# Reading the interface of a minibinder and an N-acetyltransferase domain

A tyrosine on a β-strand stands out in this site, where the binder's backbone runs alongside it and binder side chains gather around its ring. It belongs to an N-acetyltransferase domain-containing protein from Bacillaceae, the target of an 88-residue minibinder. All structures and binding effects here are computed, and none has been measured.

Target sequence: MDETFTPYAIYHEDNVIGVAAVEYIPENDSEDKHWIPRFMIGREYQGKGYGLKAMEALIGMIAKHEDCERIRLSVVPENKGAIAFYEKVGFHMTEETIEGELVMEYLLRS

Starting binder: QSSDNIYLVAIYFDEGGELKKIIVTTGEKKPTFKFNGKEYPLKSGMSREELEEELEETRREKENTDSPREKRRLQKLENLFEFILEAS

Predicted complex (target, then binder):
Amino acid sequence: MDETFTPYAIYHEDNVIGVAAVEYIPENDSEDKHWIPRFMIGREYQGKGYGLKAMEALIGMIAKHEDCERIRLSVVPENKGAIAFYEKVGFHMTEETIEGELVMEYLLRS
Amino acid sequence: QSSDNIYLVAIYFDEGGELKKIIVTTGEKKPTFKFNGKEYPLKSGMSREELEEELEETRREKENTDSPREKRRLQKLENLFEFILEAS
């Protein structure tokens, strides 16, 4: 049984407004255990604060893991809108790439 | 406020792609759609066209990877998009 990759429907009230996924890889080094391999908000909900709230909820959920020092994601370099959004959330660019995608990370402080 | 009451619902499928369990992980309000005879509205705020685009891209990614692990990940996402499309 492998529950290390979990898909989520993102809801506002009674409507699905997006999709996310969370991945937990306990065998990785401490900086690479927690990932968000998918995050999307439907077109009609973009630019209205839904994405920020959804990502904050997702981060808050992941941060409850005792071994969570940081959360990582990757993004194609051409997707400047997503990069700007992740920076607004609090993610920072790293020097790493994975298969041509840029790795960004959110550092936990407590 | 329009962004109030955002919550996350984990949706798990068995190996055959059938709905296995649903866990509401945040928020105080539960979504509603039908599961095991109980009514839970699972309405898509995303258009059918947008969902079909995402589903097709997910299928394409699954076809293009040689990684069994990545195929399993993408299968879970495919199941989710199919579920949202069928339930809406």

The binder's first strand pairs with the target strand running from Pro7 to that tyrosine, Tyr11. Its third strand and the following loop form backbone hydrogen bonds with target Val16, and its helices reach target residues including Phe5, Val19, Arg38 and Met40. Each round makes one mutation in the current lead, the best design so far, and is compared with that lead.

## Round 1: S44G

Q: Binder Ser44, in the third strand, only grazes target Asn15 and Val16. What happens when it becomes glycine?

A: The mutant comes out behind in the prediction and is dropped. Gly44 just brushes Asn15, and new salt bridges to target Lys53 and Arg43 do not compensate. Glycine may loosen the backbone between binder residues 43 and 45, which both hydrogen-bond to Val16.

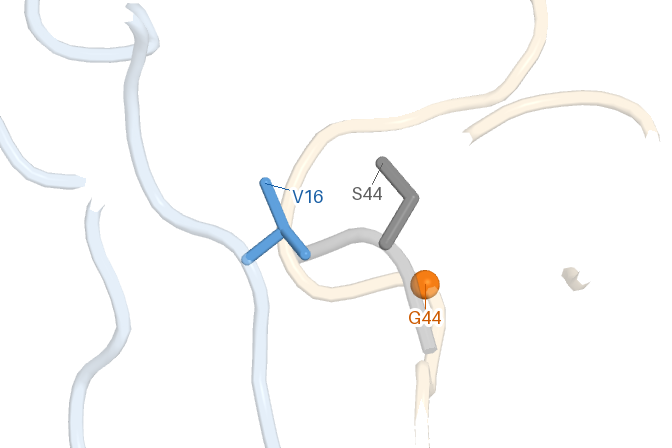
S44G is shown near target Val16, with the old side chain in gray, the new residue in orange and the target in blue. Here and below, any dashes link polar atoms that lie close in one sampled model; the discussion ignores those that don't recur across predictions.

## Round 2: I6S

Q: Binder Ile6, in the first strand, rests against target His12 and Ala54. How does a small polar serine compare?

A: It is predicted to bind more weakly, so Ile6 stays. Ser6 hydrogen-bonds to His12 but gives up the nonpolar contacts, which are probably worth more.

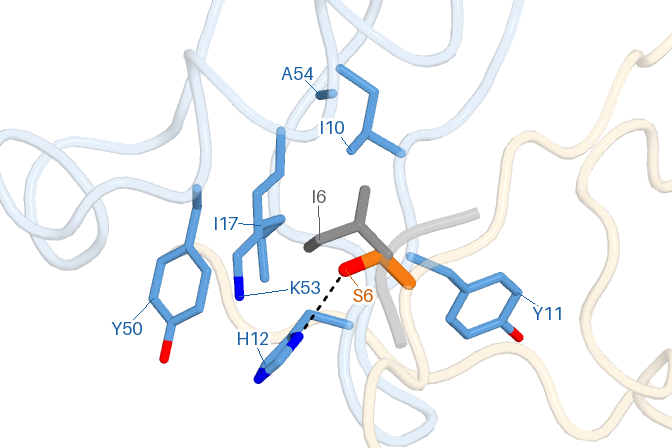
I6S is shown with target residues including His12, Lys53 and Ala54.

## Round 3: K76A

Q: Binder Lys76, in the second helix, hydrogen-bonds to the backbone of target Asp2 and Phe5 and lies against Phe5 and Pro7. What does alanine do here?

A: Predicted binding is about the same, and the lead keeps its lysine. Ala76 retains only the Phe5 contact. The lost hydrogen bonds may be worth little because water competes for the same partners.

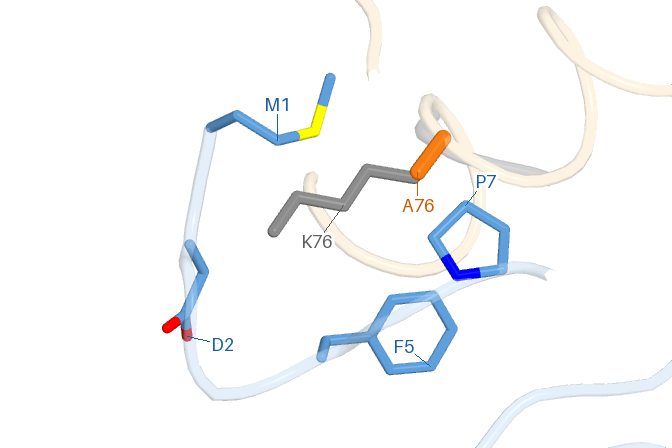
K76A is shown with target Met1, Asp2, Phe5 and Pro7.

## Round 4: I11F

Q: Binder Ile11, in the first strand, meets the target through a backbone hydrogen bond with Pro7. What is the effect of phenylalanine?

A: The predicted effect is positive, and I11F joins the current lead. Phe11 keeps the backbone bond and also reaches target Ala9. Its ring likely covers nonpolar surface that alanine's small side chain leaves open.

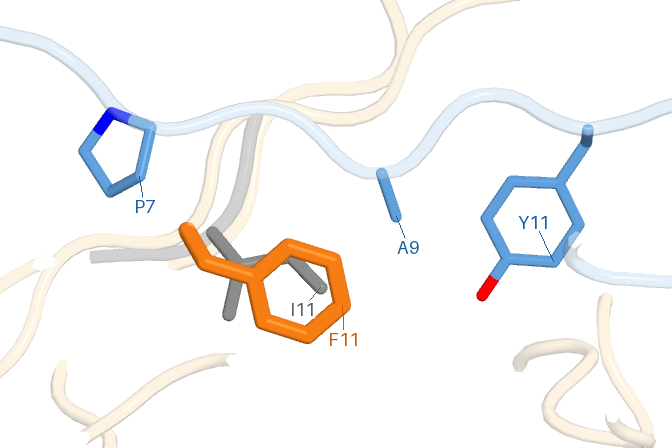
I11F is shown with target Pro7, Ala9 and Tyr11.

## Round 5: Y7N

Q: Binder Tyr7, in the first strand, pairs with the backbone of target Tyr11, leans on its side chain and hydrogen-bonds to the Glu13 backbone. How does asparagine fare?

A: The prediction hardly moves, and Tyr7 remains. Asn7 keeps only the backbone pairing, which suggests that the main chain does the essential work here.

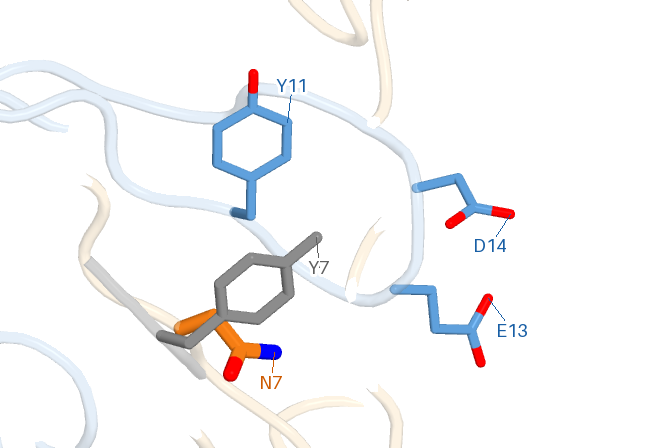
Y7N is shown with target Tyr11, Glu13 and Asp14.

## Round 6: L77E

Q: Binder Leu77, in the second helix, touches target Phe5 and Arg38. What follows from placing a negative charge there?

A: The two designs are about level in the prediction, so the lead is unchanged. Glu77 contacts Ala21 and forms a salt bridge with Arg38, as does binder Glu54. However, position 77 leaves Phe5, and binder Arg73 loses its bridge to Glu23. The gains and losses plausibly cancel.

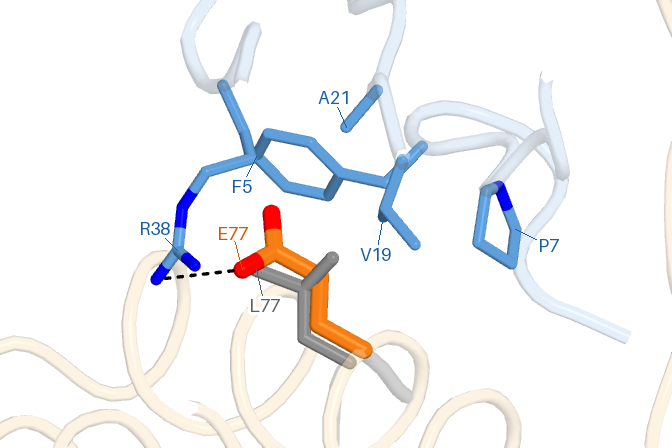
L77E is shown with target residues including Phe5, Ala21 and Arg38.

## Round 7: L80E

Q: Binder Leu80, one helical turn further on, sits against target Pro7, Tyr8 and Val19. How does glutamate do at this position?

A: This variant comes out behind in the prediction and is set aside. Glu80 touches the same residues and adds a hydrogen bond to the Ala9 backbone. Unlike Glu77, it finds no positive partner, so shielding its charge from water probably costs more than the bond returns.

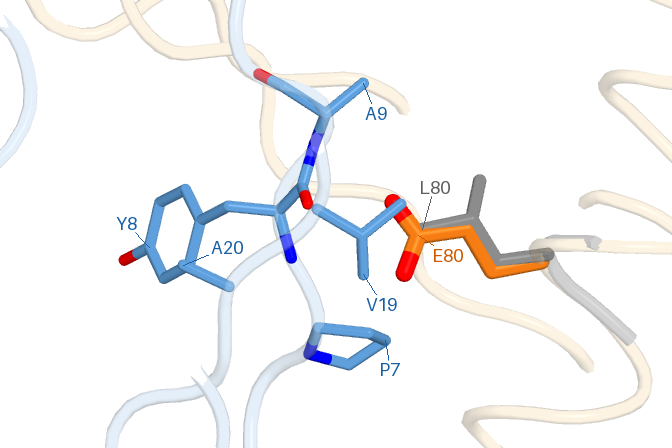
L80E is shown with target residues including Pro7, Tyr8, Ala9 and Val19.

## Round 8: V9I

Q: Binder Val9, in the first strand, pairs with the backbone of target Ala9 and touches Tyr11. What does isoleucine's extra carbon change?

A: Predicted binding is essentially unchanged, and Val9 is kept. Ile9 makes the same contacts, as might be expected of another β-branched residue suited to strands.

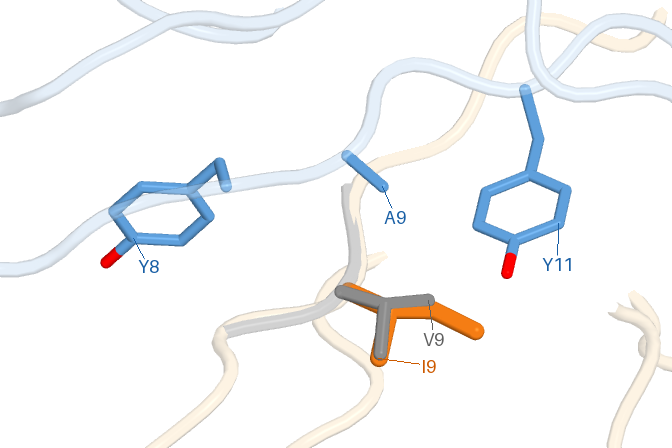
V9I is shown with target Tyr8, Ala9 and Tyr11.

## Round 9: F83I

Q: Binder Phe83, in the second helix, has no consistent contact with the target. What happens with isoleucine?

A: The mutant is predicted to bind more tightly and becomes the current lead, carrying I11F and F83I. Ile83 also stays clear of the target, but its neighbor Ile84 now meets target Val16, while binder Phe81 leaves Met40. The smaller side chain may let the helix settle differently.

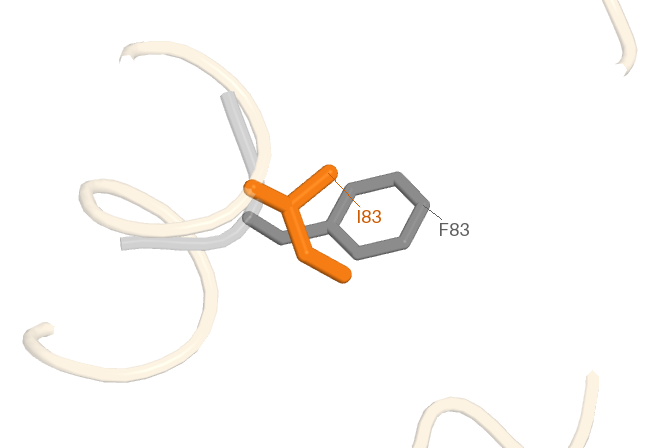
F83I is shown with no target residue close enough to draw.

## Round 10: L80F

Q: Binder Leu80 still lies against target Pro7, Tyr8 and Val19. How does a larger, aromatic side chain compare?

A: The predicted effect is negative, and leucine stays. Phe80 adds a contact with Ala9, but binder Lys76 loses its hydrogen bonds and its contact with Pro7. Since K76A shed those with little effect, crowding by the ring is a likelier cause. Together with L80E, this suggests a spot suited to a medium-sized nonpolar residue.

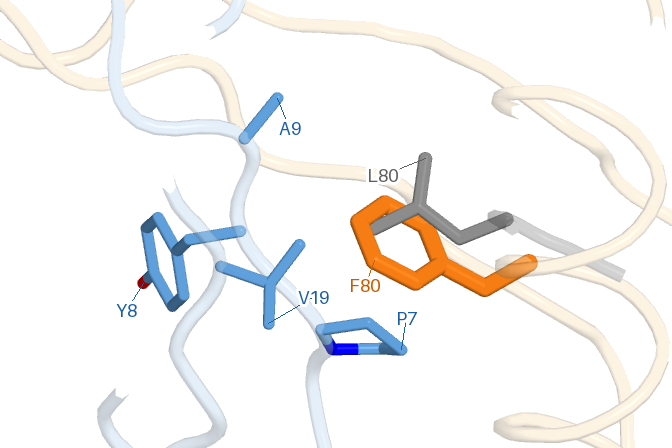
L80F is shown with target Pro7, Tyr8, Ala9 and Val19.

## Round 11: I84Y

Q: Binder Ile84, near the end of the second helix, rests on target Val16. What does tyrosine bring?

A: The design falls far behind in the prediction and is discarded. Tyr84 keeps Val16, reaches Ala9 and hydrogen-bonds to Tyr11, but binder Leu80 loses Pro7 and Tyr8, and binder Met46 loses Gly42. The bulky ring may prop the helix away from the target.

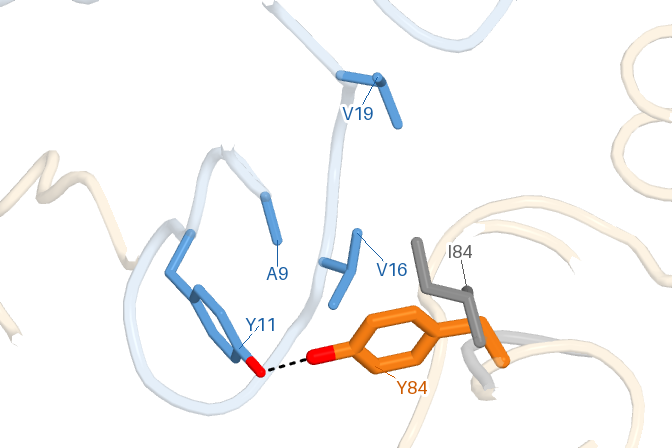
I84Y is shown with target Ala9, Tyr11, Val16 and Val19.

## Round 12: Y12I

Q: Binder Tyr12, in the first strand, lies against target Thr6. How does isoleucine perform?

A: It is roughly a tie in the prediction, so Tyr12 remains. Ile12 only skims Thr6, while binder Phe13 picks up Pro7. The Thr6 contact seems minor or easily replaced.

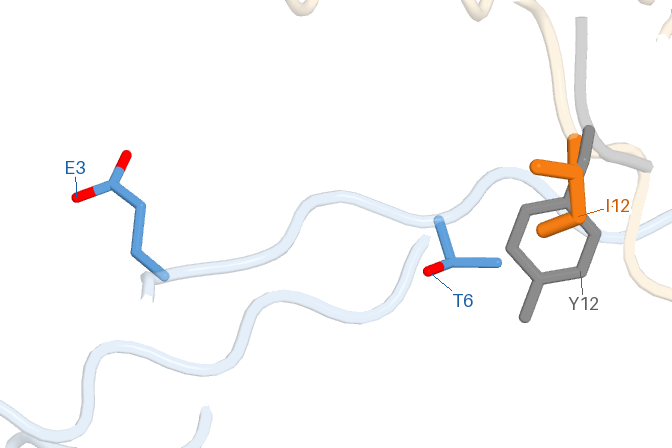
Y12I is shown with target Glu3 and Thr6.

## Round 13: F11I

Q: Binder Phe11 hydrogen-bonds through its backbone to target Pro7 and covers Ala9. With F83I now present, what does a return to isoleucine do?

A: The variant is predicted to bind much more weakly, and Phe11 stays. Ile11 keeps the backbone bond but loses Ala9, and binder Tyr7 loses its bond to Glu13. Both directions of this swap favor phenylalanine, supporting the idea that covering Ala9 matters.

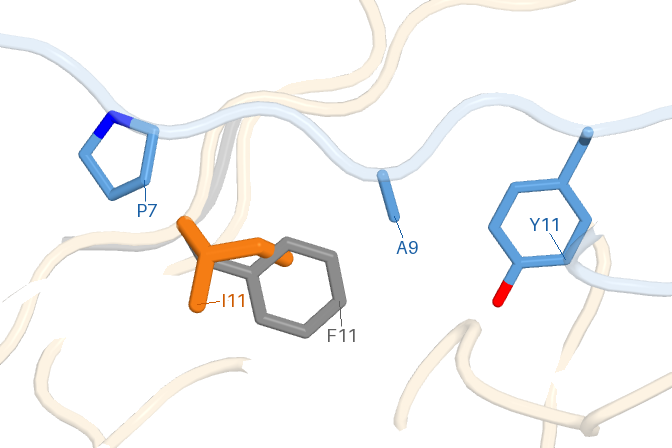
F11I is shown with target Pro7, Ala9 and Tyr11.

## Round 14: E70Q

Q: Binder Glu70, in the second helix, makes no lasting target contact. What comes of removing its charge with glutamine?

A: The predicted effect is about neutral, and the mutation is not adopted. Gln70 makes no lasting contact either, so this charge probably matters little to the interface.

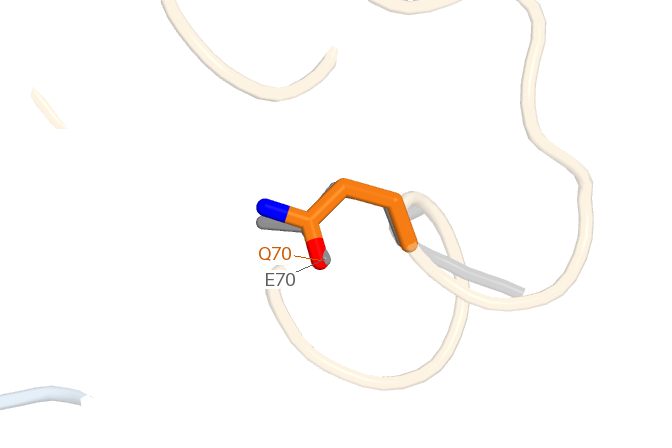
E70Q is shown with no target residue within drawing range.

## Round 15: G27Y

Q: Binder Gly27 sits in a loop and has no regular contact with the target. What happens when it becomes tyrosine?

A: Binding is predicted to be weaker, so Gly27 is retained. Tyr27 gains no regular contact, and the interface offers no explanation. The loop may need a backbone shape that glycine adopts more easily.

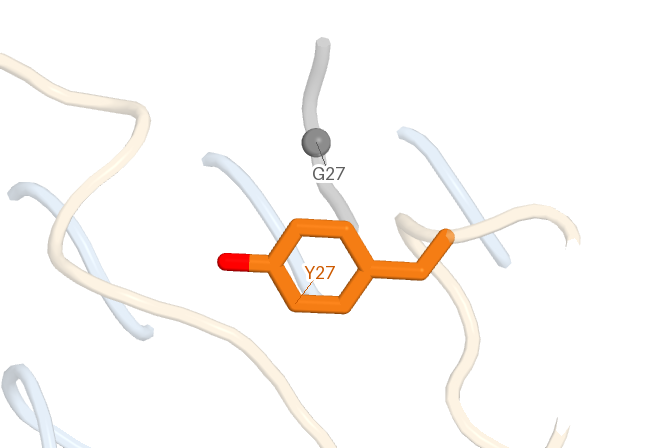
G27Y is shown with the old binder laid onto the new pose and no target residue near enough to draw.

## Round 16: S44G

Q: Binder Ser44 still lightly touches target Asn15 and Val16. How does glycine fare in a lead that carries I11F and F83I?

A: It again comes out behind in the prediction, and serine stays. Gly44 grazes the same residues, binder Leu42 gains Val16, and binder Glu50 forms a salt bridge with Arg43. These contacts do not explain the decline, leaving backbone flexibility as a plausible cause in both rounds.

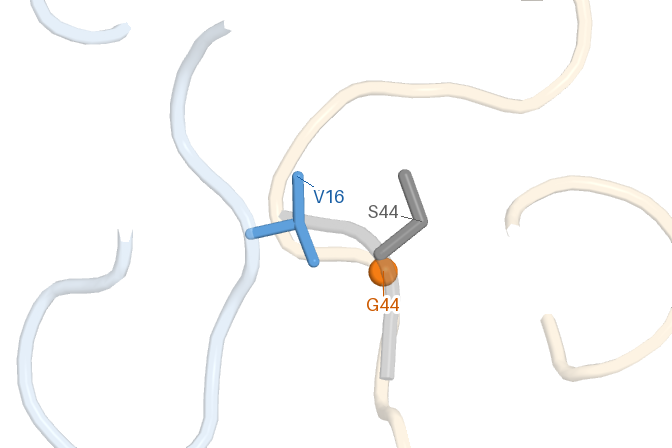
S44G is shown beside target Val16.

## Round 17: R73L

Q: Binder Arg73, in the second helix, lies against target Phe5 and Glu23 and forms a salt bridge with the latter. What does leucine do in its place?

A: Neither design pulls ahead in the prediction, and Arg73 is kept. Leu73 touches Phe5 and Pro37, while binder Arg69 takes over the bridge to Glu23. Having a second arginine nearby may cushion the change.

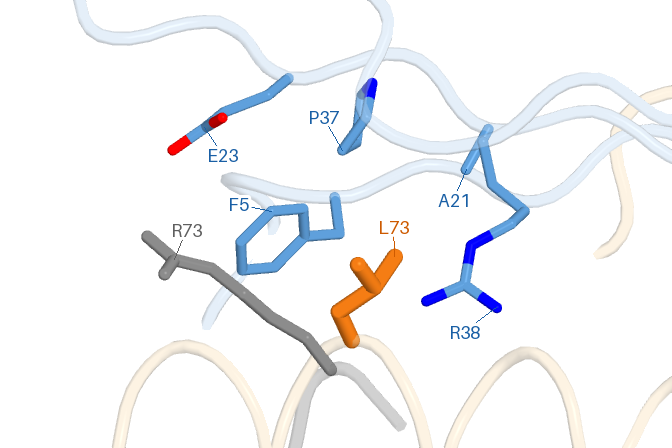
R73L is shown with target residues including Phe5, Glu23 and Pro37.

## Round 18: K21V

Q: Binder Lys21, in the second strand, has no persistent target contact. What is the effect of valine?

A: The predicted effect is strongly negative, and the mutation is dropped. Val21 has no persistent contact either, yet binder Phe11 loses its backbone bond with Pro7 and binder Tyr12 loses Thr6. A change in the binder's own sheet may be disturbing the strand that pairs with the target.

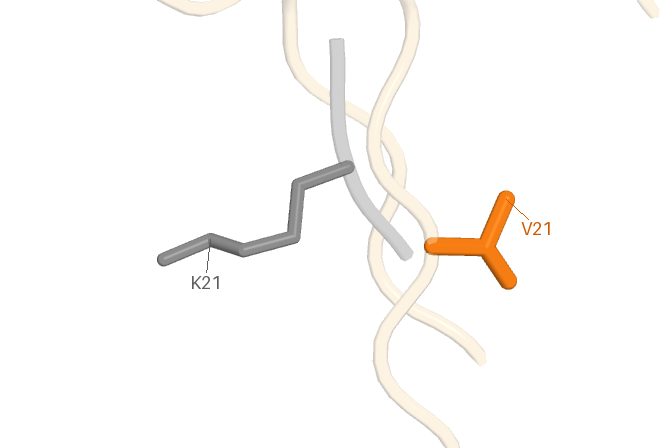
K21V is shown with no target residue close enough to appear.

## Round 19: G45I

Q: Binder Gly45, in the loop after the third strand, forms a backbone hydrogen bond with target Val16. How does isoleucine compare?

A: It comes out far behind in the prediction, so glycine remains. Ile45 keeps the bond and touches target Asn15, Ile17 and Tyr45, but binder Ile84 loses Val16. A branched side chain probably strains this close approach of the two backbones.

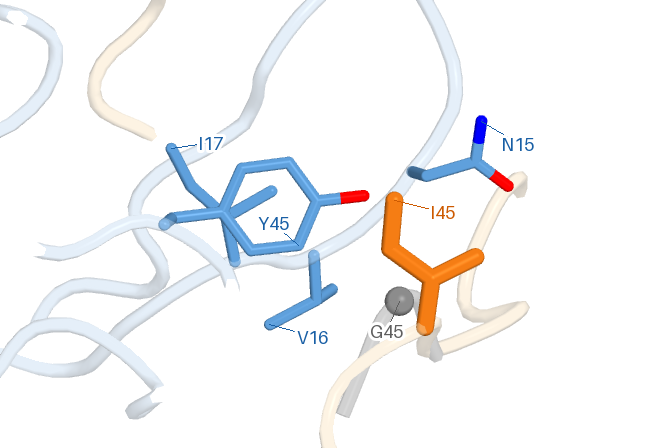
G45I is shown with target Asn15, Val16, Ile17 and Tyr45.

## The resulting design

The best design overall carries I11F and F83I. It comes out far ahead of the starting binder in the prediction, and its interface is modelled with confidence.

Final binder: QSSDNIYLVAFYFDEGGELKKIIVTTGEKKPTFKFNGKEYPLKSGMSREELEEELEETRREKENTDSPREKRRLQKLENLFEIILEAS

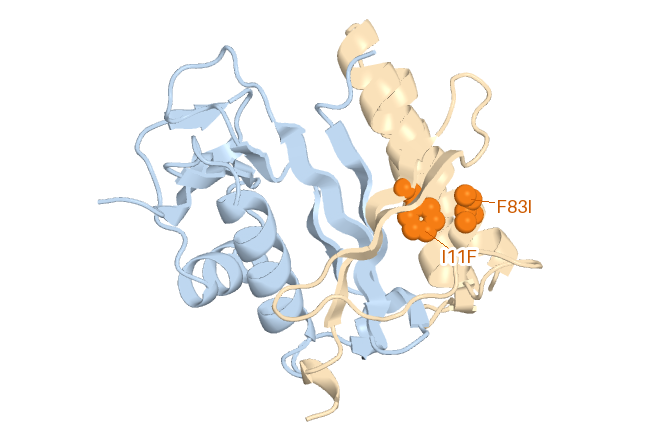
The whole final complex is shown with the target in pale blue, the binder in pale orange and the side chains that differ from the start as orange spheres.

## What this target wants from a binder

The predictions favor a binder that pairs its backbone with target Pro7, Ala9, Tyr11 and Glu13, and with Val16 on the neighboring strand. Along the binder's first strand, they prefer nonpolar isoleucine at position 6 against target His12 and Ala54, and phenylalanine at 11 over Ala9. Binder Leu8 also lies against target Tyr8, Ile10, Ala57 and Leu58, though it is never varied.

In the second helix, medium-sized aliphatic side chains do best among those tried: Leu80 against target Pro7, Tyr8 and Val19, Ile84 against Val16, and Ile83 just outside the interface. Binder positions 7, 9, 12, 70, 73, 76 and 77 each tolerate the one substitution tested.

The predictions argue against serine at binder position 6, an unpaired charge at 80, and aromatic bulk at 80 or 84, even when these add contacts or hydrogen bonds. They also favor keeping Lys21, Gly27, Ser44 and Gly45, whose side chains offer the target little or nothing but which may hold the binder in the shape its interface needs.